# Editing a minibinder against a toxin

The target is a toxin, or possibly one domain of it: MSDEPQWRWEYDPDAAHVIGGLPDHVTAEVERLAGELVALAEASVDITDIGEGPKRGASGGVRRLPLLTEGWFYALPLPRLRLVAIVRVIPPFAHL

The starting design is an 89-residue minibinder: SNLSLEELRERFRRVAEYFPIGFGKFLMVVVELVEALEEGDREEAREILREQSPDGIEMTLRFLLEERGFDDRELKESLIEKLREFEAQ

Folding the sequences together gives this model.
């Protein structure tokens, strides 16, 4: 049934570097959204072109997605590995 | 200067050693792409590029340059030139 690896997400290089020092509600939202990306990928949605990339229509690479009001997080989908790496979080200014 | 495919493969594999998880894994996908180009396996190269377009690869390498301390613009530019040549065929 599940010989294929399940999609997963992880912080790159680790949580301390990506979300260290951020308020709990910001990090909770990042993790909720990362889980939604994984769920979409498990449902066979192509997440390599979600959010903002280098230009319209260009798939792959680091994607920028909205986080709360006026924040962002950056995700790197790697479909060959069934992995979403969360590589940067920019918290909204009002939540600092 | 223009690096050969063999040089690109070897240099990108070494860079991957500096980045543990997602970026190291991304760089190994780049190595696989260069290997496909070396072998003339156009179908495999196109399959990889469908998921990781040359623009996406360039943006990701730029992210490494700007955010993570990788600073080899020549390596990046040499790879992108090879990918554009492949797409033009």

The site combines strands and loops of the target. The strands present the nonpolar side chains of Leu76, Leu78 and Val87, along with Glu10 and Arg88. The loops supply Asp12, Arg80 and a stretch from Gly53 to Val62 that offers backbone hydrogen bonds. The binder meets this surface with helices 2, 3 and 4 and adjoining loops.

All structures and outcomes here are computed predictions, and none comes from an experiment. Each trial edits the baseline, meaning the best binder so far, and is compared with it.

## Trial 1: Val29Lys

Val29, in binder helix 2, rests against target Arg80. Changing it to lysine brings a large predicted loss. No reliable bound structure emerges, so the new contacts are unknown, but repulsion between lysine and the positive arginine is a plausible cause.

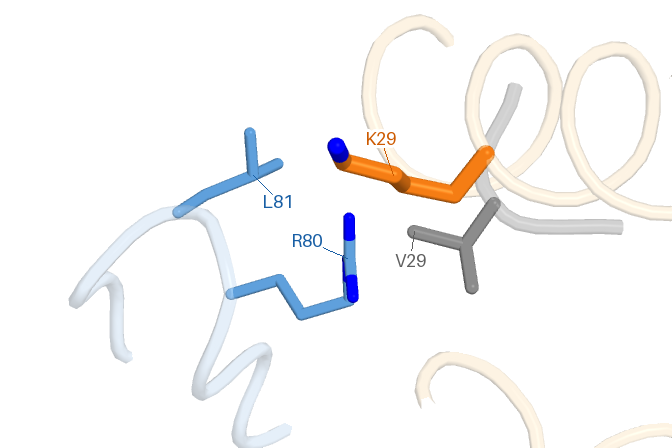
Val29Lys beside target Arg80 and Leu81, with the old side chain in gray, the new one in orange and target residues in blue. Dashes in these pictures mark polar contacts in a single prediction; some don't hold up in repeat predictions, and the text doesn't count them.

## Trial 2: Met59Lys

Lysine replaces Met59 of binder helix 4, which lies against target Gly53 and Pro54. The calculation disfavors the edit. Lysine keeps both contacts and hydrogen-bonds to the Gly53 backbone, while binder Phe63 gains contact with target Tyr74. These additions do not explain the loss; a charge may be costly against this loop.

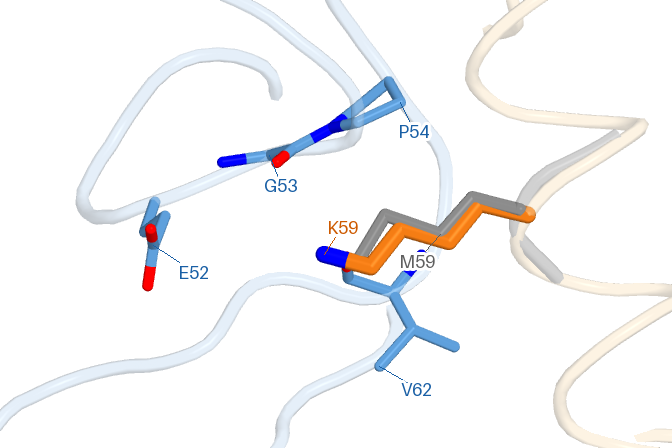
Met59Lys with target Glu52, Gly53, Pro54 and Val62.

## Trial 3: Thr60Met

Thr60, in binder helix 4, hydrogen-bonds to the backbone of target Val62 and touches both Val62 and Leu76. Methionine here is strongly disfavored, and the binder cannot be placed with confidence. The longer side chain lacks threonine's hydroxyl, so it probably gives up the bond while crowding a close fit.

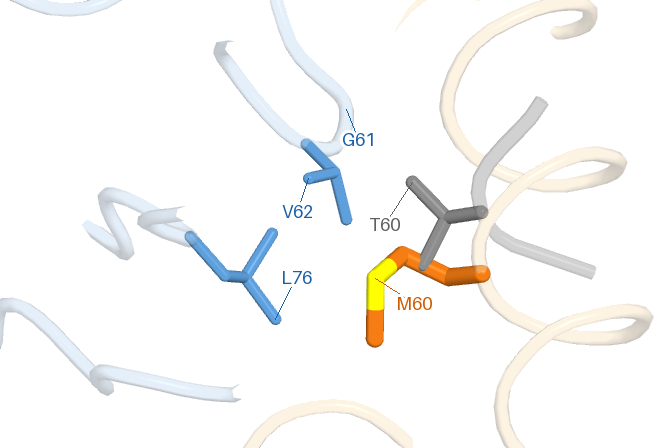
Thr60Met with target Gly61, Val62 and Leu76.

## Trial 4: Val29Gln

Binder Val29, the helix 2 neighbor of target Arg80, becomes glutamine. The prediction is essentially unchanged, and valine stays. Glutamine only grazes target Leu78 and Arg80. Binder Lys25 loses its salt bridge to target Glu10 and its contact with Leu83, and binder Phe26 leaves target Leu78. An uncharged polar side chain seems tolerable here despite these losses.

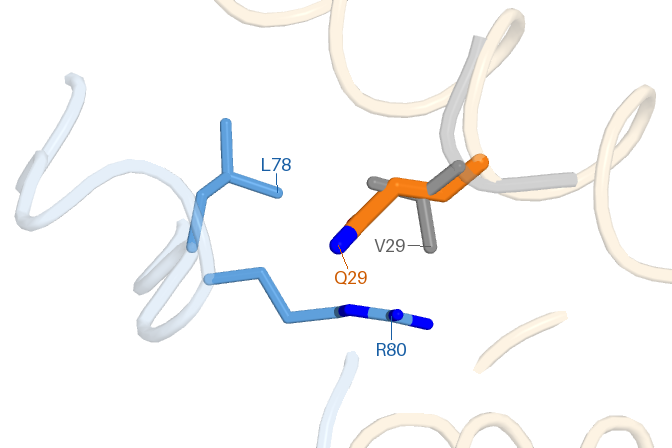
Val29Gln with target Leu78 and Arg80.

## Trial 5: Asp55Arg

Asp55, in binder helix 4, sits against target Pro54 and Lys55 and forms a salt bridge with the lysine. Swapping it for arginine gives a predicted loss. Only the Pro54 contact survives, and the likely cost is the exchange of an attractive charge pair for like charges.

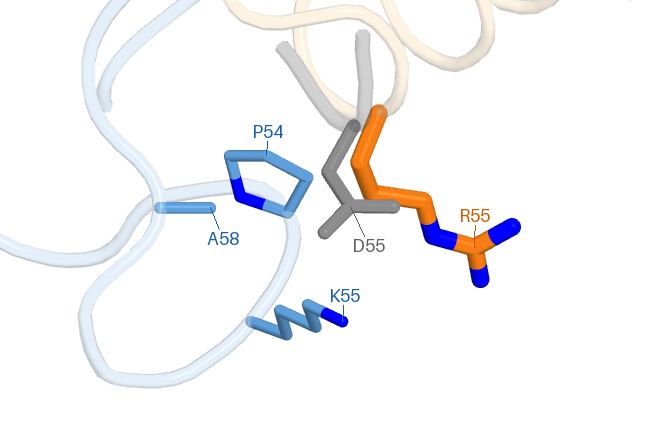
Asp55Arg with target Pro54, Lys55 and Ala58.

## Trial 6: Glu51Ile

Isoleucine takes the place of Glu51 in binder helix 3, a residue that leans on target Pro79. The result is a large predicted loss, with no dependable model of the complex. A branched, nonpolar side chain may fit poorly here, and it removes a negative charge near target Arg80.

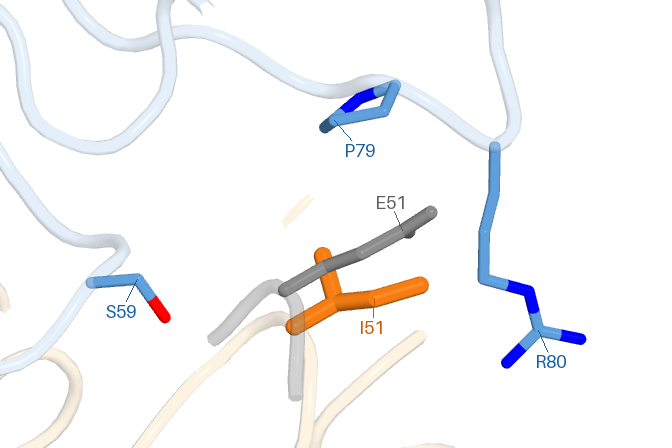
Glu51Ile with target Ser59, Pro79 and Arg80.

## Trial 7: Glu51Asp

The same binder glutamate, against target Pro79, is shortened to aspartate. This is disfavored by the calculation. Aspartate still touches Pro79, although binder Lys25 loses contact with target Leu83. Since the charge is preserved, glutamate's longer reach or its greater preference for helices may be what matters.

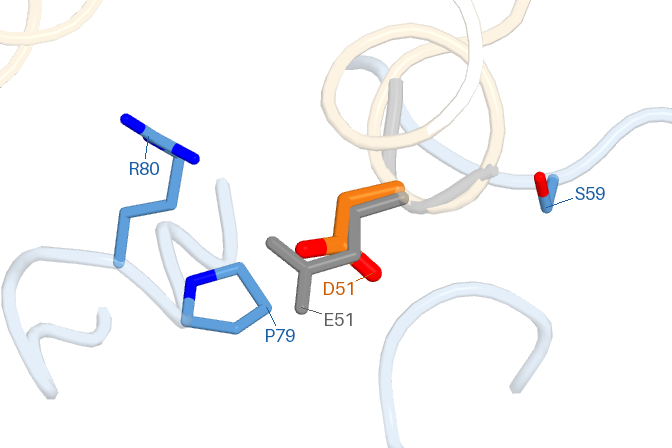
Glu51Asp with target Ser59, Pro79 and Arg80.

## Trial 8: Met59Asn

Binder Met59, which meets target Gly53 and Pro54 from helix 4, becomes asparagine. The edit yields a large predicted gain and is carried forward as the new baseline. Asparagine touches only Pro54, and binder Thr60 loses its contact with target Leu76, so the contacts do not account for the gain. A compact, neutral, polar residue may suit this loop better than long methionine or charged lysine.

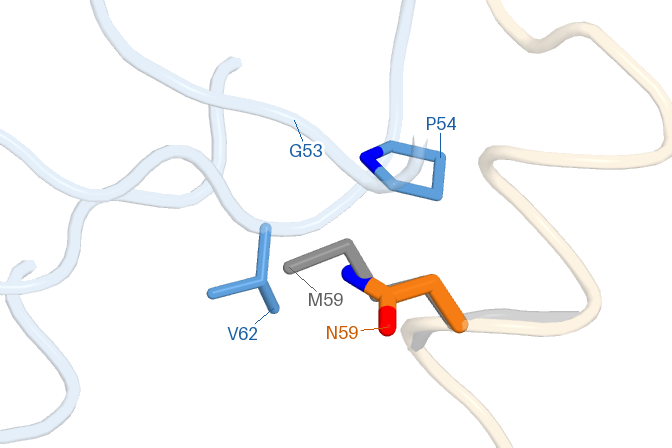
Met59Asn with target Gly53, Pro54 and Val62.

## Trial 9: Glu44Phe

Glu44, in binder helix 3, forms a salt bridge with target Arg80. Phenylalanine at this position produces a predicted loss. The ring lies against Arg80, and binder Ile21 gains contact with target Asp12, but this packing apparently cannot make up for the charge pair.

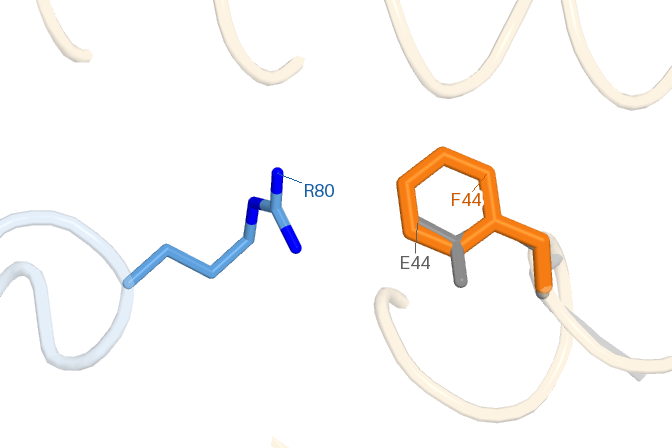
Glu44Phe with target Arg80.

## Trial 10: Gln52Ser

From the binder loop between helices 3 and 4, Gln52 hydrogen-bonds to the backbones of target Gly61 and Pro77. The calculation strongly disfavors serine in its place. Serine merely brushes target Ser59 and Gly60, while binder Phe23 and Phe26 lose contact with target Val62 and Leu76, respectively. It is probably too short to bridge the target segments, and the neighboring packing may depend on that bridge.

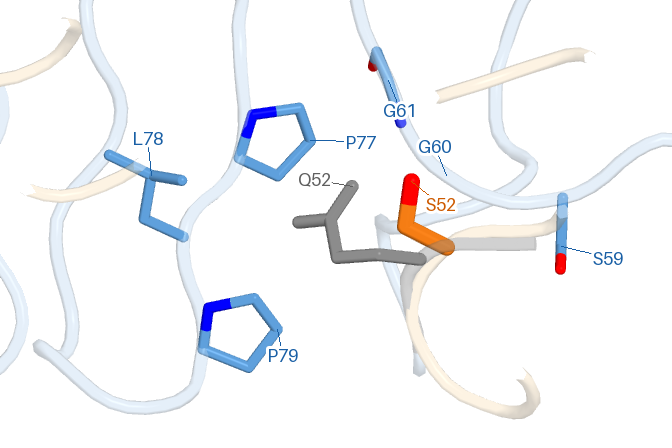
Gln52Ser with target Ser59 to Gly61 and Pro77 to Pro79.

## Trial 11: Asn59Asp

The baseline's Asn59, touching target Pro54 from helix 4, is changed to aspartate. A large predicted loss follows. The Pro54 contact remains, but binder Phe23 and Thr60 stop packing against target Val62, while Thr60 regains target Leu76. Because the two side chains are nearly the same shape, charge or the loss of the amide donor is the likely cause. Together with the lysine trial, this suggests a preference for a neutral residue.

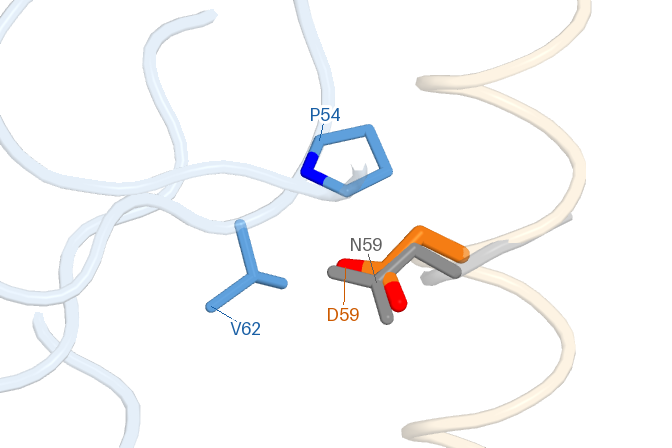
Asn59Asp with target Pro54 and Val62.

## Trial 12: Arg68Met

Arg68, in binder helix 4, forms a salt bridge with target Asp12 and hydrogen-bonds to the backbones of Asp12 and Val87. Methionine makes no clear predicted difference and is not kept. It gives up those bonds and only skims target Arg88. Binder Ile21 leaves target Glu10, and binder Gly22 and Arg50 lose their backbone hydrogen bonds to target Asp12 and Ser59. New contacts may compensate: binder Glu51 forms a salt bridge with target Arg80, and binder Val29 reaches target Leu81.

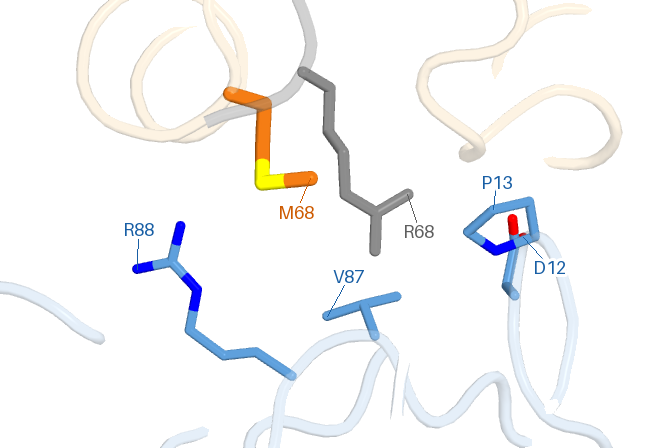
Arg68Met with target Asp12, Pro13, Val87 and Arg88.

## Trial 13: Glu51Asp

Aspartate again replaces binder Glu51, the helix 3 contact with target Pro79, this time in the baseline carrying Asn59. It is once more a predicted loss. The Pro79 contact persists, so the contacts offer no explanation, though reach or helix preference remains plausible.

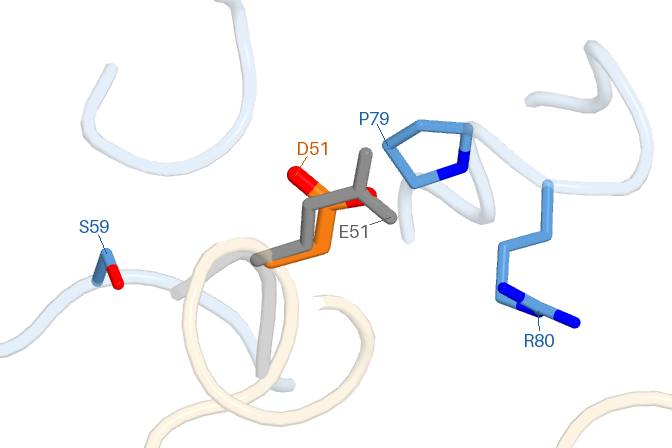
Glu51Asp near target Ser59, Pro79 and Arg80.

## Trial 14: Arg68Phe

Binder Arg68, bonded from helix 4 to target Asp12 and Val87, becomes phenylalanine. The edit is heavily disfavored by the calculation. The ring finds no lasting contact with the target, and binder Ile21 comes away from target Glu10. Unlike methionine, phenylalanine brings no new contacts elsewhere, which may be why losing arginine's bonds costs so much here.

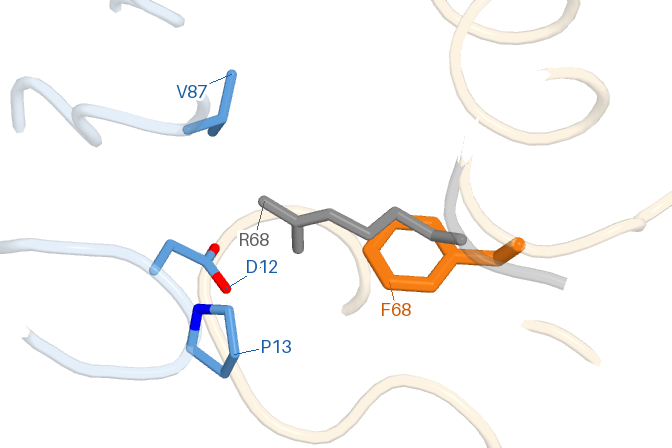
Arg68Phe with target Asp12, Pro13 and Val87.

## Trial 15: Ile21Gly

Ile21, in the binder loop before helix 2, rests on target Glu10. Replacing it with glycine is favored by the calculation, and Gly21 joins Asn59 in the baseline. Glycine has only glancing contact with target Glu10 and Asp12, so added packing is not the reason. It may ease the turn into the helix, or help by removing a greasy side chain from an acidic patch.

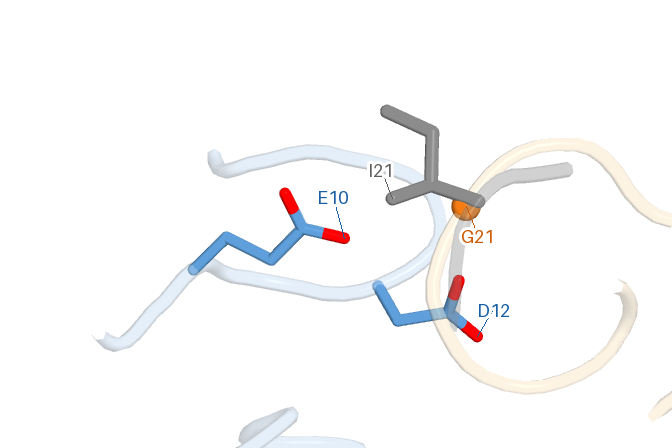
Ile21Gly with target Glu10 and Asp12.

## Trial 16: Val29Glu

Glutamate is substituted for binder Val29, which still lies against target Arg80 from helix 2. The outcome is a predicted loss. Glutamate lightly touches target Leu78, Arg80 and Leu81 without forming a salt bridge. With lysine also disfavored and glutamine tolerated, this spot beside the leucines appears unsuited to either charge.

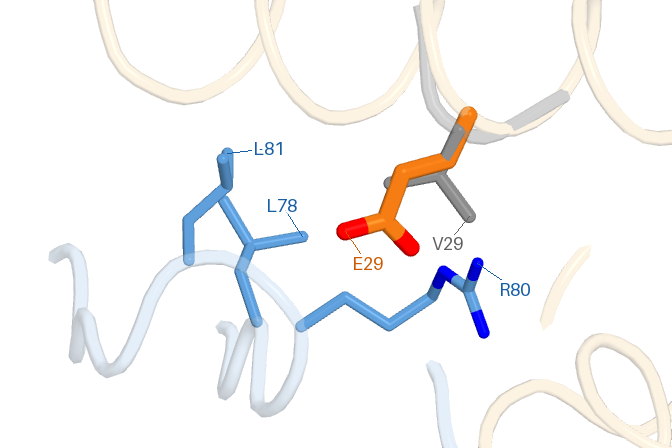
Val29Glu with target Leu78, Arg80 and Leu81.

## Trial 17: Pro20Lys

Pro20, a binder loop residue in faint contact with target Asp12, becomes lysine. The prediction stays about level, and proline is retained. Lysine makes no consistent contact with the target, suggesting that this position is too peripheral to matter much.

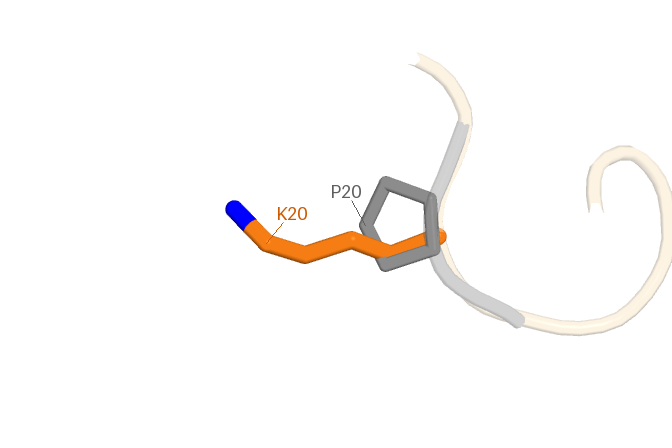
Close-up of Pro20Lys, with no target residue near enough to be drawn.

## Trial 18: Phe23Lys

In the baseline, Phe23 of binder helix 2 nestles against target Val62, Leu76 and Val87. Lysine gives neither a clear predicted gain nor a loss, so phenylalanine remains. The new residue touches target Asp12 and Val87 and hydrogen-bonds to Asp12 through its backbone. Binder Arg68 loses its bonds to Asp12, and binder Lys25 leaves target Leu83. Lysine's approach to the acidic Asp12 may offset what is lost.

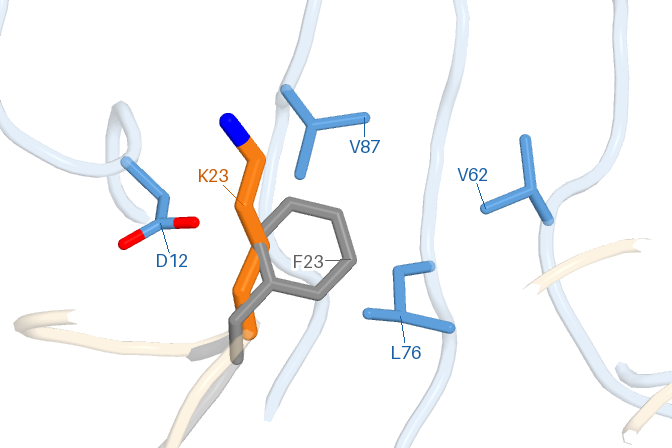
Phe23Lys with target Asp12, Val62, Leu76 and Val87.

## Trial 19: Arg68Gln

Glutamine replaces binder Arg68, the helix 4 partner of target Asp12 and Val87. The predicted loss is large. Glutamine holds no stable contact with the target, and binder Phe23 separates from target Val62. As with phenylalanine, the likely problem is that arginine's bonds disappear without the compensating contacts seen with methionine.

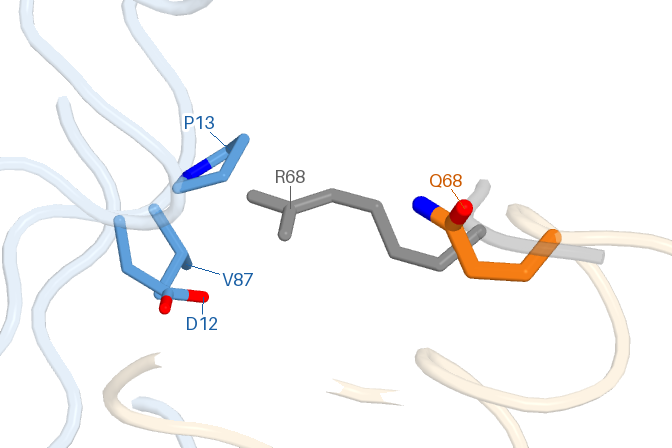
Arg68Gln with target Asp12, Pro13 and Val87.

## The final design: Ile21Gly/Met59Asn

The best design carries Ile21Gly/Met59Asn. It shows a large predicted gain over the start, and its interface is modelled with confidence.

Final sequence: SNLSLEELRERFRRVAEYFPGGFGKFLMVVVELVEALEEGDREEAREILREQSPDGIENTLRFLLEERGFDDRELKESLIEKLREFEAQ

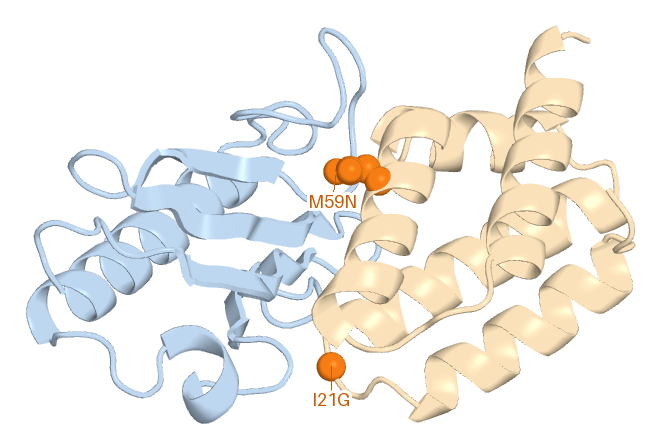
The whole final complex, with the target in pale blue, the binder in pale orange and the Ile21Gly/Met59Asn changes as orange spheres.

## What this target wants from a binder

The predictions favor polar side chains that reach the target's backbone. Binder Gln52 bridges target Gly61 and Pro77, and binder Thr60 bonds to target Val62; shortening the first or enlarging the second is strongly disfavored. They also favor matched charges, with binder Glu44 at target Arg80, binder Asp55 at target Lys55 and binder Arg68 at target Asp12. Of the replacements tried for Arg68, only methionine is tolerated. Binder position 51, against target Pro79, does better with glutamate than with aspartate or isoleucine.

Both predicted gains come from smaller, neutral binder residues: asparagine at 59 beside target Pro54, and glycine at 21 beside target Glu10 and Asp12. Binder Phe23 and Phe26 cover the nonpolar patch around target Leu76, although position 23 tolerates lysine and position 26 is untested.

The predictions argue against either charge at binder positions 29 and 59, against a positive residue facing target Lys55, and against trading the salt bridges at binder positions 44 and 68 for phenylalanine. They favor keeping well-placed polar bonds over simply adding contacts.